# Trying replacements in an antibody against a HIRAN domain protein

The target is a HIRAN domain-containing protein from Anthozoa.

Target sequence: MFEMYIEATVRGYHAYLDDASVRIGEILACEMELDNSHDKYAVAIKNQDGNLVGHVPKELSRLFHKFLDDFGELEAECIGNRLNAGKGKGVEIPVDYRLVGNDVYLGKLKRKLSKKDFADDINMSKIQRIIES

Starting antibody Fv, with heavy (HC) and light (LC) chains each numbered sequentially: VH: DVQLQESGPSLVKPSQTLSLTCSVTGDSLTNYSISWIRKFPGNRLEYMGYVSHFGLTYYNPSLKSRISITRDTSKNQYYLDLNSVTTEDTATYYCANFGGVYWGQGTLVTVSA VL: DIVLTQSPATLSVTPGNSVSLSCRASQSVGRNLHWYQQKSHESPRLLIKYAETSLSGIPSRFRGRGRGTRFRLSINSVETEDFGMYFCQQRYDSNRTFGGGTKLEIK

Here is the predicted structure of the unmutated complex.
């Protein structure tokens, strides 16, 4: 079993009223939003209370959605206060996305992301073996 | 107001197991990912490993034969066990959340005969 | 293991002057580098995450930059509360190694 981390954001936070529901260190659930008529690859982000707090950025969403659909594990950890970078993306939550799966799949995913125009806006860790304690 | 606090013995004899607890209080969150870090005399920091909120672990290769990091989700407590200690394990031990924003105050553990 | 080499080991400075602390990685870590401050008898304090991003509440005189193998922490107009130890930490590898530290002390 292997993991990697991708530093990115949760988008759309300003559309959700409960700012106090996302704290630094909080683990956020990442779920395929299968009933989203506007984006069939949407990945919803939910806090520990089950409340929607945003979505995976559209640039990542298709690859993350496919990863989940292929039985990958995905979560996000809040790593800082909410921010607005002034790039028209609204208020975002800085997170580390944690991907757990096999090393071949994670390797392919990492290579695909490295070729994207936005690759400089994200930061990816080494793919690392992990063990169940 | 999240607070992390290390607890456990301040003195351990060589060859014994060092056992520490990290308690997380002041917050309703129950599932943290927690790292253990130690600081040796002379200001050298060593990352020991972490446990994720799923219970998955990573251990520093230099420690992997001796270390266990575990958790009790019902108590919001995280545990460090380090087996077969020597005087070289004398250090201040910290727990921290995975992102490194919240740290405990640290606890000095001396390994001495 | 990824080895982080910090230089200088000790930096003596008069308050009001500016300094730059160096961290070199033995292999590329991208931007996966954090900077910590640790004052005597205190826990480490995260100043800069991912090479260049300050945490909320960190004074603007602290600025990180770098990518790959070479990183710097700048402190413009050092204040008396800034004296202490500074550590870089890489987070590219799960063995999240630290540099040996730079001691910032009053001249």
């Amino acid at each position: 079993m292997f993991e990697m981390y991708i530093e990115a954001t949760v988008r759309g936070y300003h559309a959700y009223l409960d700012d106090a529901s996302v704290r630094i260190g909080e683990i956020l659930a990442c779920e395929m939003e299968l009933d989203n008529s506007h984006d069939k690859y949407a990945v919803a982000i939910k806090n520990q209370d089950g409340n929607l707090v945003g979505h995976v950025p559209k640039e990542l969403s298709r690859l993350f959605h496919k990863f989940l659909d292929d039985f990958g594990e995905l979560e996000a950890e809040c790593i800082g206060n909410r921010l607005n970078a002034g790039k028209g993306k609204g208020v975002e939550i800085p997170v580390d996305y944690r991907l757990v799966g096999n090393d071949v799949y994670l390797g392919k995913l990492k290579r695909k992301l490295s070729k994207k125009d936005f690759a400089d806006d994200i930061n990816m860790s080494k793919i690392q073996r992990i063990i169940e304690s | 107001d999240v607070q992390l606090q290390e607890s456990g013995p301040s003195l351990v004899k060589p060859s014994q197991t060092l056992s520490l607890t990290c308690s997380v209080t002041g917050d309703s969150l129950t599932n943290y990912s927690i790292s253990w870090i130690r600081k040796f005399p002379g200001n050298r920091l060593e990352y020991m490993g972490y446990v994720s909120h799923f219970g998955l672990t990573y251990y520093n290769p230099s420690l992997k034969s001796r270390i266990s990091i575990t958790r009790d989700t019902s108590k919001n407590q995280y545990y460090l066990d380090l087996n077969s200690v020597t005087t070289e394990d004398t250090a201040t031990y910290y727990c921290a959340n995975f992102g490194g924003v919240y740290w405990g105050q640290g606890t000095l553990v001396t390994v001495s005969a | 293991d990824i080895v982080l080499t910090q230089s200088p080991a000790t930096l003596s400075v008069t308050p009001g002057n500016s300094v730059s602390l160096s961290c070199r990685a033995s292999q590329s870590v991208g931007r996966n580098l954090h900077w910590y401050q640790q004052k005597s008898h205190e826990s480490p304090r995260l100043l800069i995450k991912y090479a260049e991003t300050s945490l909320s509440g960190i004074p603007s005189r602290f600025r990180g930059r770098g990518r790959g193998t070479r990183f710097r922490l700048s402190i413009n107009s050092v204040e008396t509360e800034d004296f202490g130890m500074y550590f870089c930490q890489q987070r590219y590898d799960s063995n999240r190694t630290f540099g040996g530290g730079t001691k910032l002390e009053i001249k």

All structures and binding effects here are computed rather than measured, and may be mistaken.

## HC Ser28 to His, HC Tyr58 to Glu

HC Ser28 hydrogen-bonds to the target's Arg23, and HC Tyr58 rests against its Gln128. How would binding shift with both replaced?

Result: It would probably weaken sharply. No reliable pose emerges, and either replacement could be responsible.

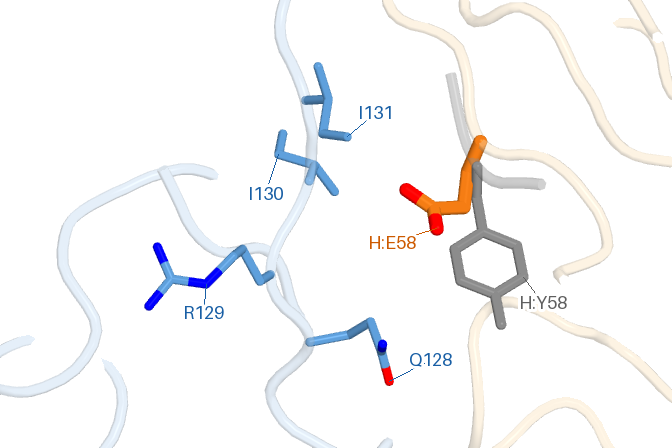
HC Tyr58 to Glu near target Gln128 and Ile130, with the old side chain gray, the new one orange and the target blue. Each close-up shows one of several predicted models, with close polar atoms joined by dashes; only those that persist from model to model count as bonds in the text.

## LC Ser94 to Asp

LC Ser94 also touches target Gln128. Would Asp here mature affinity?

Result: No, predicted affinity falls steeply, and the pose becomes uncertain. Repulsion from nearby target Glu3 is a plausible cause.

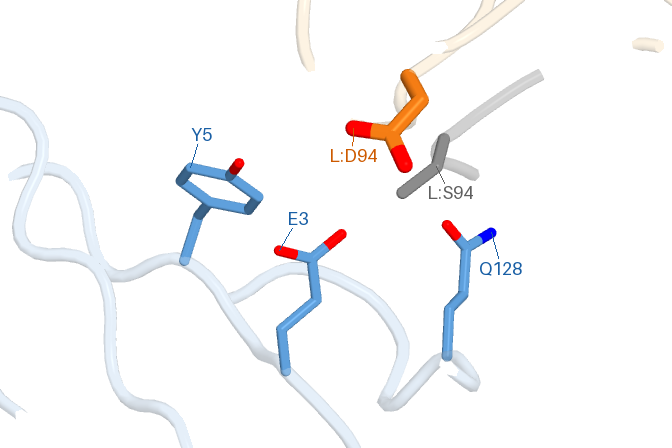
LC Ser94 to Asp beside target Glu3, Tyr5 and Gln128.

## HC Tyr50 to Phe

HC Tyr50 hydrogen-bonds to target Glu3. If it became Phe, would binding suffer?

Result: Yes, predicted binding suffers badly, with no dependable pose. Only a hydroxyl is removed, which suggests that target Glu3 needs a hydrogen-bond donor here.

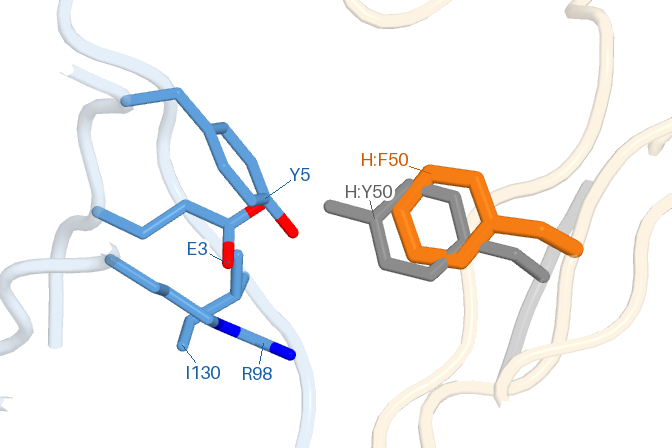
HC Tyr50 to Phe near target Glu3, Tyr5 and Arg98.

## HC Ser33 to Thr

HC Ser33 grazes target Ile27 and Glu77. How does the Thr variant stack up against the starting design?

Result: Ahead in predicted binding, so it becomes the best design so far. Thr also brushes target Glu75, while HC His53 and HC Phe98 lose some packing. These contacts do not explain the gain.

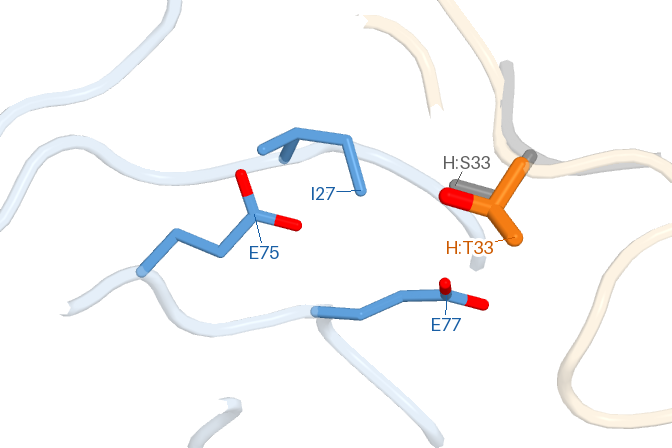
HC Ser33 to Thr beside target Ile27, Glu75 and Glu77.

## HC Asn97 to Lys, HC Tyr102 to Leu, LC Lys49 to Val

HC Asn97 hydrogen-bonds to target Glu77. HC Tyr102 packs against target Ile24 and bonds to its backbone, and LC Lys49 bonds to the backbone of target Ile79. What would these replacements do to binding?

Result: It would likely weaken greatly. No trustworthy pose is found. Leu and Val cannot form side-chain hydrogen bonds, but the blame cannot be divided.

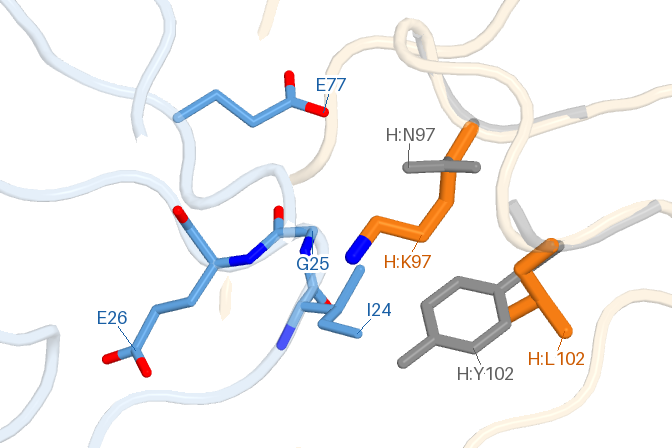
HC Asn97 to Lys and HC Tyr102 to Leu, overlaid on the earlier pose near target Ile24 and Glu77.

## HC Ser28 to Asp, HC Phe98 to Trp, LC Tyr92 to Phe

HC Ser28 now only skims target Arg23, and HC Phe98 lies against target Tyr5. LC Tyr92 contacts target Ser125 and Lys126 and hydrogen-bonds to Lys110. Would this trio count as affinity-maturing?

Result: No, computed affinity erodes severely. The Asp forms a salt bridge with target Arg23 and the Trp extends to target Glu77 and Arg98, but the Phe loses the bond to target Lys110. That loss or the bulk of Trp may outweigh the new contacts.

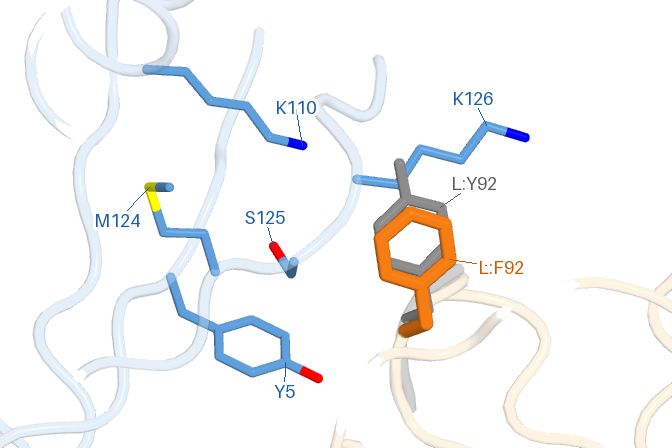
LC Tyr92 to Phe near target Lys110, Ser125 and Lys126.

## HC Leu29 to Ile, LC Asn32 to Phe

HC Leu29 sits against target Arg23 and Glu26, while LC Asn32 hydrogen-bonds to the backbone of target Met124. Would replacing both hurt binding?

Result: Yes, the predicted loss is large, and no convincing pose remains. Phe puts a bulky nonpolar ring where a hydrogen bond was, though the Ile may contribute too.

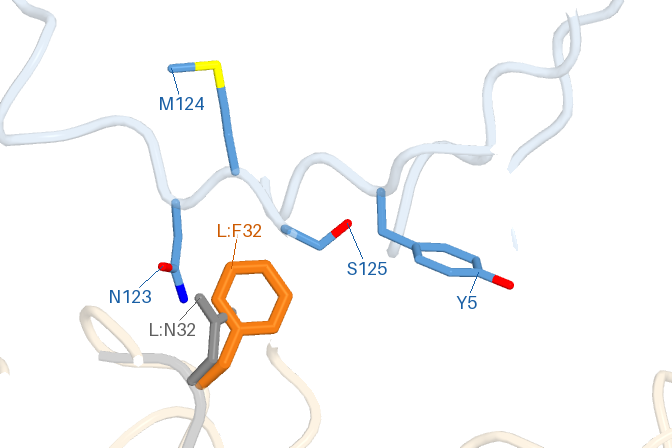
LC Asn32 to Phe beside target Asn123 and Met124.

## HC Asn31 to Arg, HC Tyr32 to Val

HC Asn31 lightly touches target Ile27 and Gln48, and HC Tyr32 rests on target Gly25. How does this variant compare with the best design so far?

Result: It is predicted to come out ahead, and both replacements are kept. The Arg packs against target Ile27 and Gln48 and pairs backbones with Ile27, while the Val makes only faint contact. HC Ser28 and HC Thr30 gain hydrogen bonds to target Gln48, so the whole loop may be seated better.

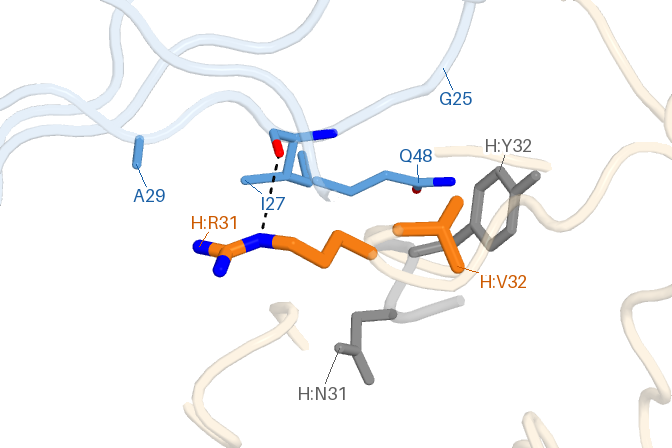
HC Asn31 to Arg and HC Tyr32 to Val near target Gly25, Ile27 and Gln48.

## HC Tyr50 to His, HC Phe54 to Lys, HC Leu56 to Trp

HC Tyr50 bonds to target Glu3, and HC Phe54 leans on target Glu75. HC Leu56 lies among target Met1, Arg98, Val100, Ile130 and Glu132. How would binding respond to these replacements?

Result: It would probably strengthen, and all three carry forward. His preserves the bond to target Glu3, and Lys forms salt bridges with target Glu73 and Glu75. Trp leaves target Arg98 but adds Ile131 and a hydrogen bond to Glu73. Matching charge and filling a largely nonpolar patch may both help, though neither is tested alone.

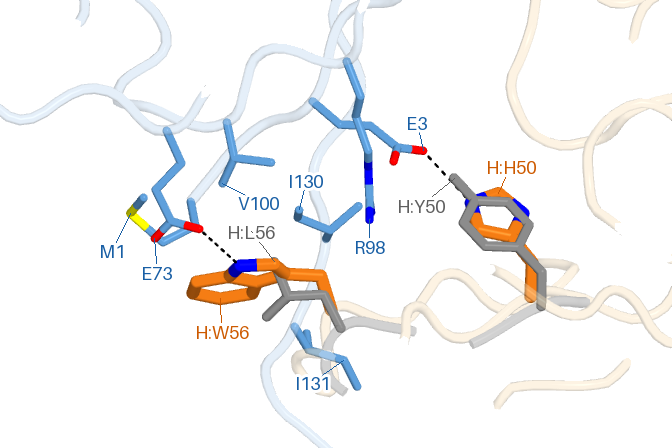
HC Leu56 to Trp and HC Tyr50 to His near target Met1, Glu3, Glu73 and Ile130.

## HC Val101 to Glu, LC Asn32 to Thr, LC Tyr50 to Trp

HC Val101 touches target Ile24, and LC Asn32 bonds to the backbone of target Met124. LC Tyr50 packs against target Glu7, Ile79, Asp96 and Asn123, hydrogen-bonding to Asp96. Would this set mature affinity?

Result: No, predicted affinity declines. The Glu brings negative charge close to target Glu77, and the Thr makes no stable contact. The Trp bonds to target Glu7 but gives up Asp96 and Ile79. Any of these could be costly.

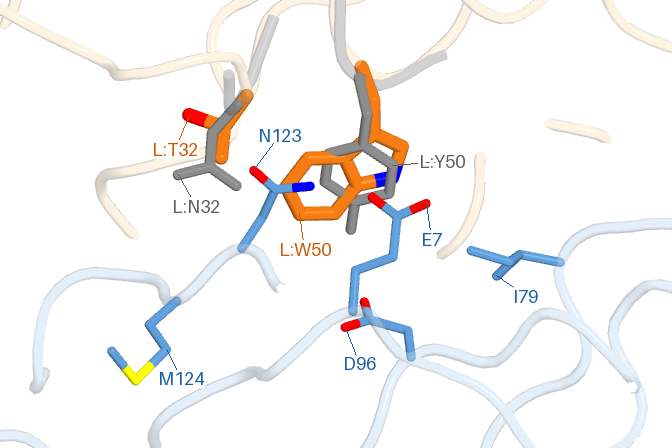
LC Tyr50 to Trp and LC Asn32 to Thr near target Glu7, Asp96 and Met124.

## HC Phe98 to Leu, HC Tyr102 to Phe

HC Phe98 contacts target Tyr5, and HC Tyr102 both packs and bonds at target Ile24. Would binding suffer with this pair?

Result: No, it is expected to hold steady, and the best design so far stands. Both new residues keep the packing, so the lost hydrogen bond to target Ile24 seems dispensable here.

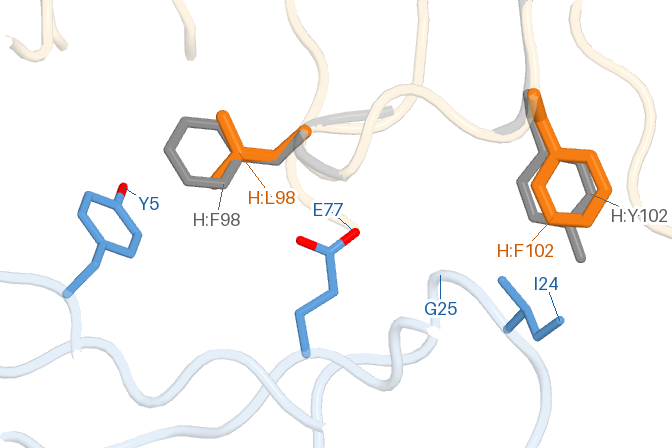
HC Phe98 to Leu and HC Tyr102 to Phe near target Tyr5 and Ile24.

## HC Leu29 to Pro, HC Tyr102 to Trp, LC Lys49 to Arg

HC Leu29 covers target Arg23, Gly25 and Glu26. HC Tyr102 and LC Lys49 each pack and bond, at target Ile24 and Ile79 respectively. Where does this variant stand against the best design so far?

Result: Roughly level in predicted binding, so it is not adopted. The Pro retains only target Glu26. The Trp and Arg keep their bonds to the target backbone, and the Arg also reaches target Pro94, so gains and losses may cancel.

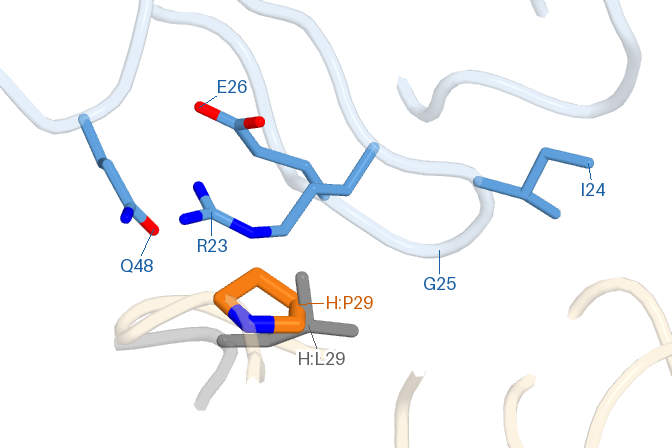
HC Leu29 to Pro beside target Arg23, Gly25 and Glu26.

## HC Ser52 to Phe, HC Tyr102 to Pro, LC Tyr92 to Ile

HC Ser52 hydrogen-bonds to target Arg98, HC Tyr102 holds target Ile24, and LC Tyr92 engages target Lys110, Ser125 and Lys126. How would these replacements shift binding?

Result: It would likely become much weaker. The Phe trades its hydrogen bond for packing against target Tyr5 and Arg98, and the Pro loses steady contact. The Ile drops the bond to target Lys110 and the packing against Lys126. These losses may add up.

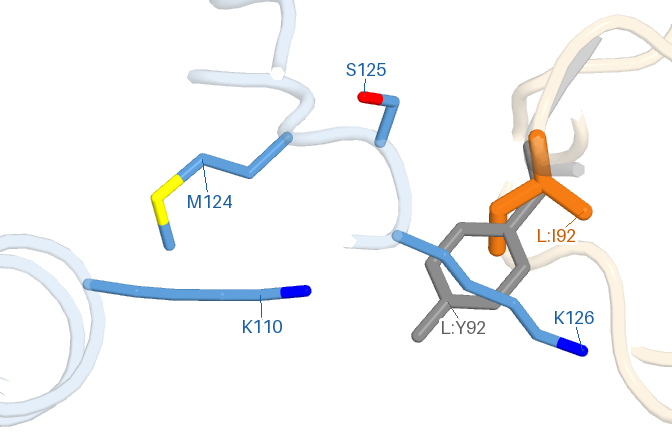
LC Tyr92 to Ile near target Lys110, Ser125 and Lys126.

## HC Trp56 to Leu, HC Phe98 to Lys

HC Trp56 spans the patch around target Met1, Val100 and Ile130 and bonds to target Glu73. HC Phe98 rests on target Tyr5. Would this pair mature affinity?

Result: No, modelled affinity drops sharply, despite a salt bridge from the Lys to target Glu77. The Leu loses target Met1, Glu73 and Ile131, and HC His50 lets go of target Glu3. This hints that the Trp matters, but a partly buried Lys could also be at fault.

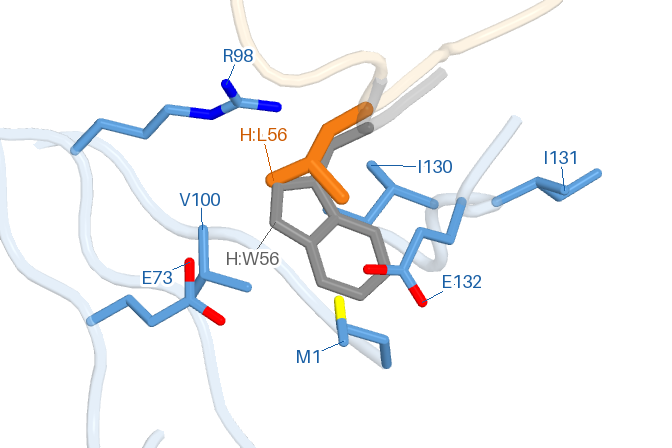
HC Trp56 to Leu among target Met1, Glu73, Val100 and Ile130.

## HC Tyr59 to Gln

HC Tyr59 packs against target Ile131. Would Gln here harm binding?

Result: No, predicted binding stays about the same, and Tyr is retained. Gln scarcely reaches target Ile131, but HC Thr57 now packs there and may compensate.

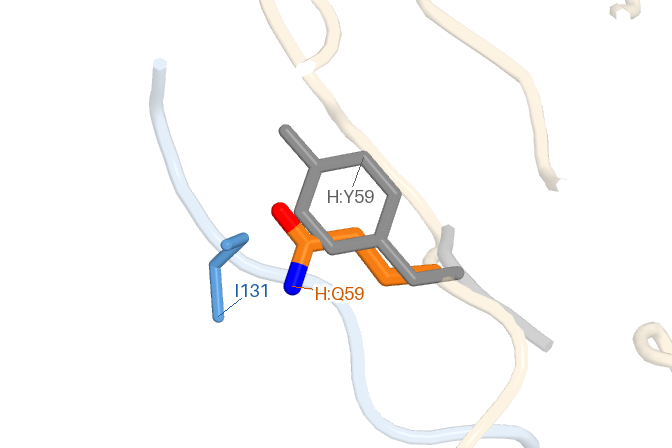
HC Tyr59 to Gln beside target Ile131.

## The best design overall

The best design carries HC Arg31, Val32, Thr33, His50, Lys54 and Trp56, with the LC unchanged. It is predicted to bind far better than the start, with a confidently modelled interface.

Its sequence: VH: DVQLQESGPSLVKPSQTLSLTCSVTGDSLTRVTISWIRKFPGNRLEYMGHVSHKGWTYYNPSLKSRISITRDTSKNQYYLDLNSVTTEDTATYYCANFGGVYWGQGTLVTVSA VL: DIVLTQSPATLSVTPGNSVSLSCRASQSVGRNLHWYQQKSHESPRLLIKYAETSLSGIPSRFRGRGRGTRFRLSINSVETEDFGMYFCQQRYDSNRTFGGGTKLEIK

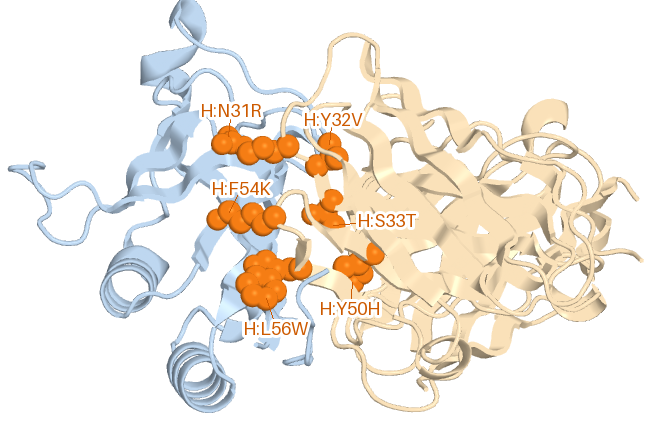
The final complex, with the target pale blue, the antibody pale orange and the replaced side chains as orange spheres.

## What this target wants from a binder

The predictions favor hydrogen-bond donors and positive charge facing the target's acidic strands: His or Tyr at HC 50 for Glu3, Lys at HC 54 for Glu73 and Glu75, and Asn at HC 97 for Glu77. They also favor Trp at HC 56 over the target's Met1, Val100 and Ile130 patch, Thr at HC 33, and the HC Arg31 and Val32 pair near target Ile27.

Polar anchors that appear worth keeping are HC Ser52, LC Asn32, LC Tyr50 and LC Tyr92, although each is only replaced alongside other residues. There is more apparent freedom for Phe or Leu at HC 98, an aromatic ring at HC 102, Lys or Arg at LC 49, and Tyr or Gln at HC 59.

The clearest things to avoid are Phe at HC 50 and Asp at LC 94, both near target Glu3. Glu at HC 101, near target Glu77, is also suspect. A new salt bridge is no guarantee of better predicted binding when established contacts are lost along with it.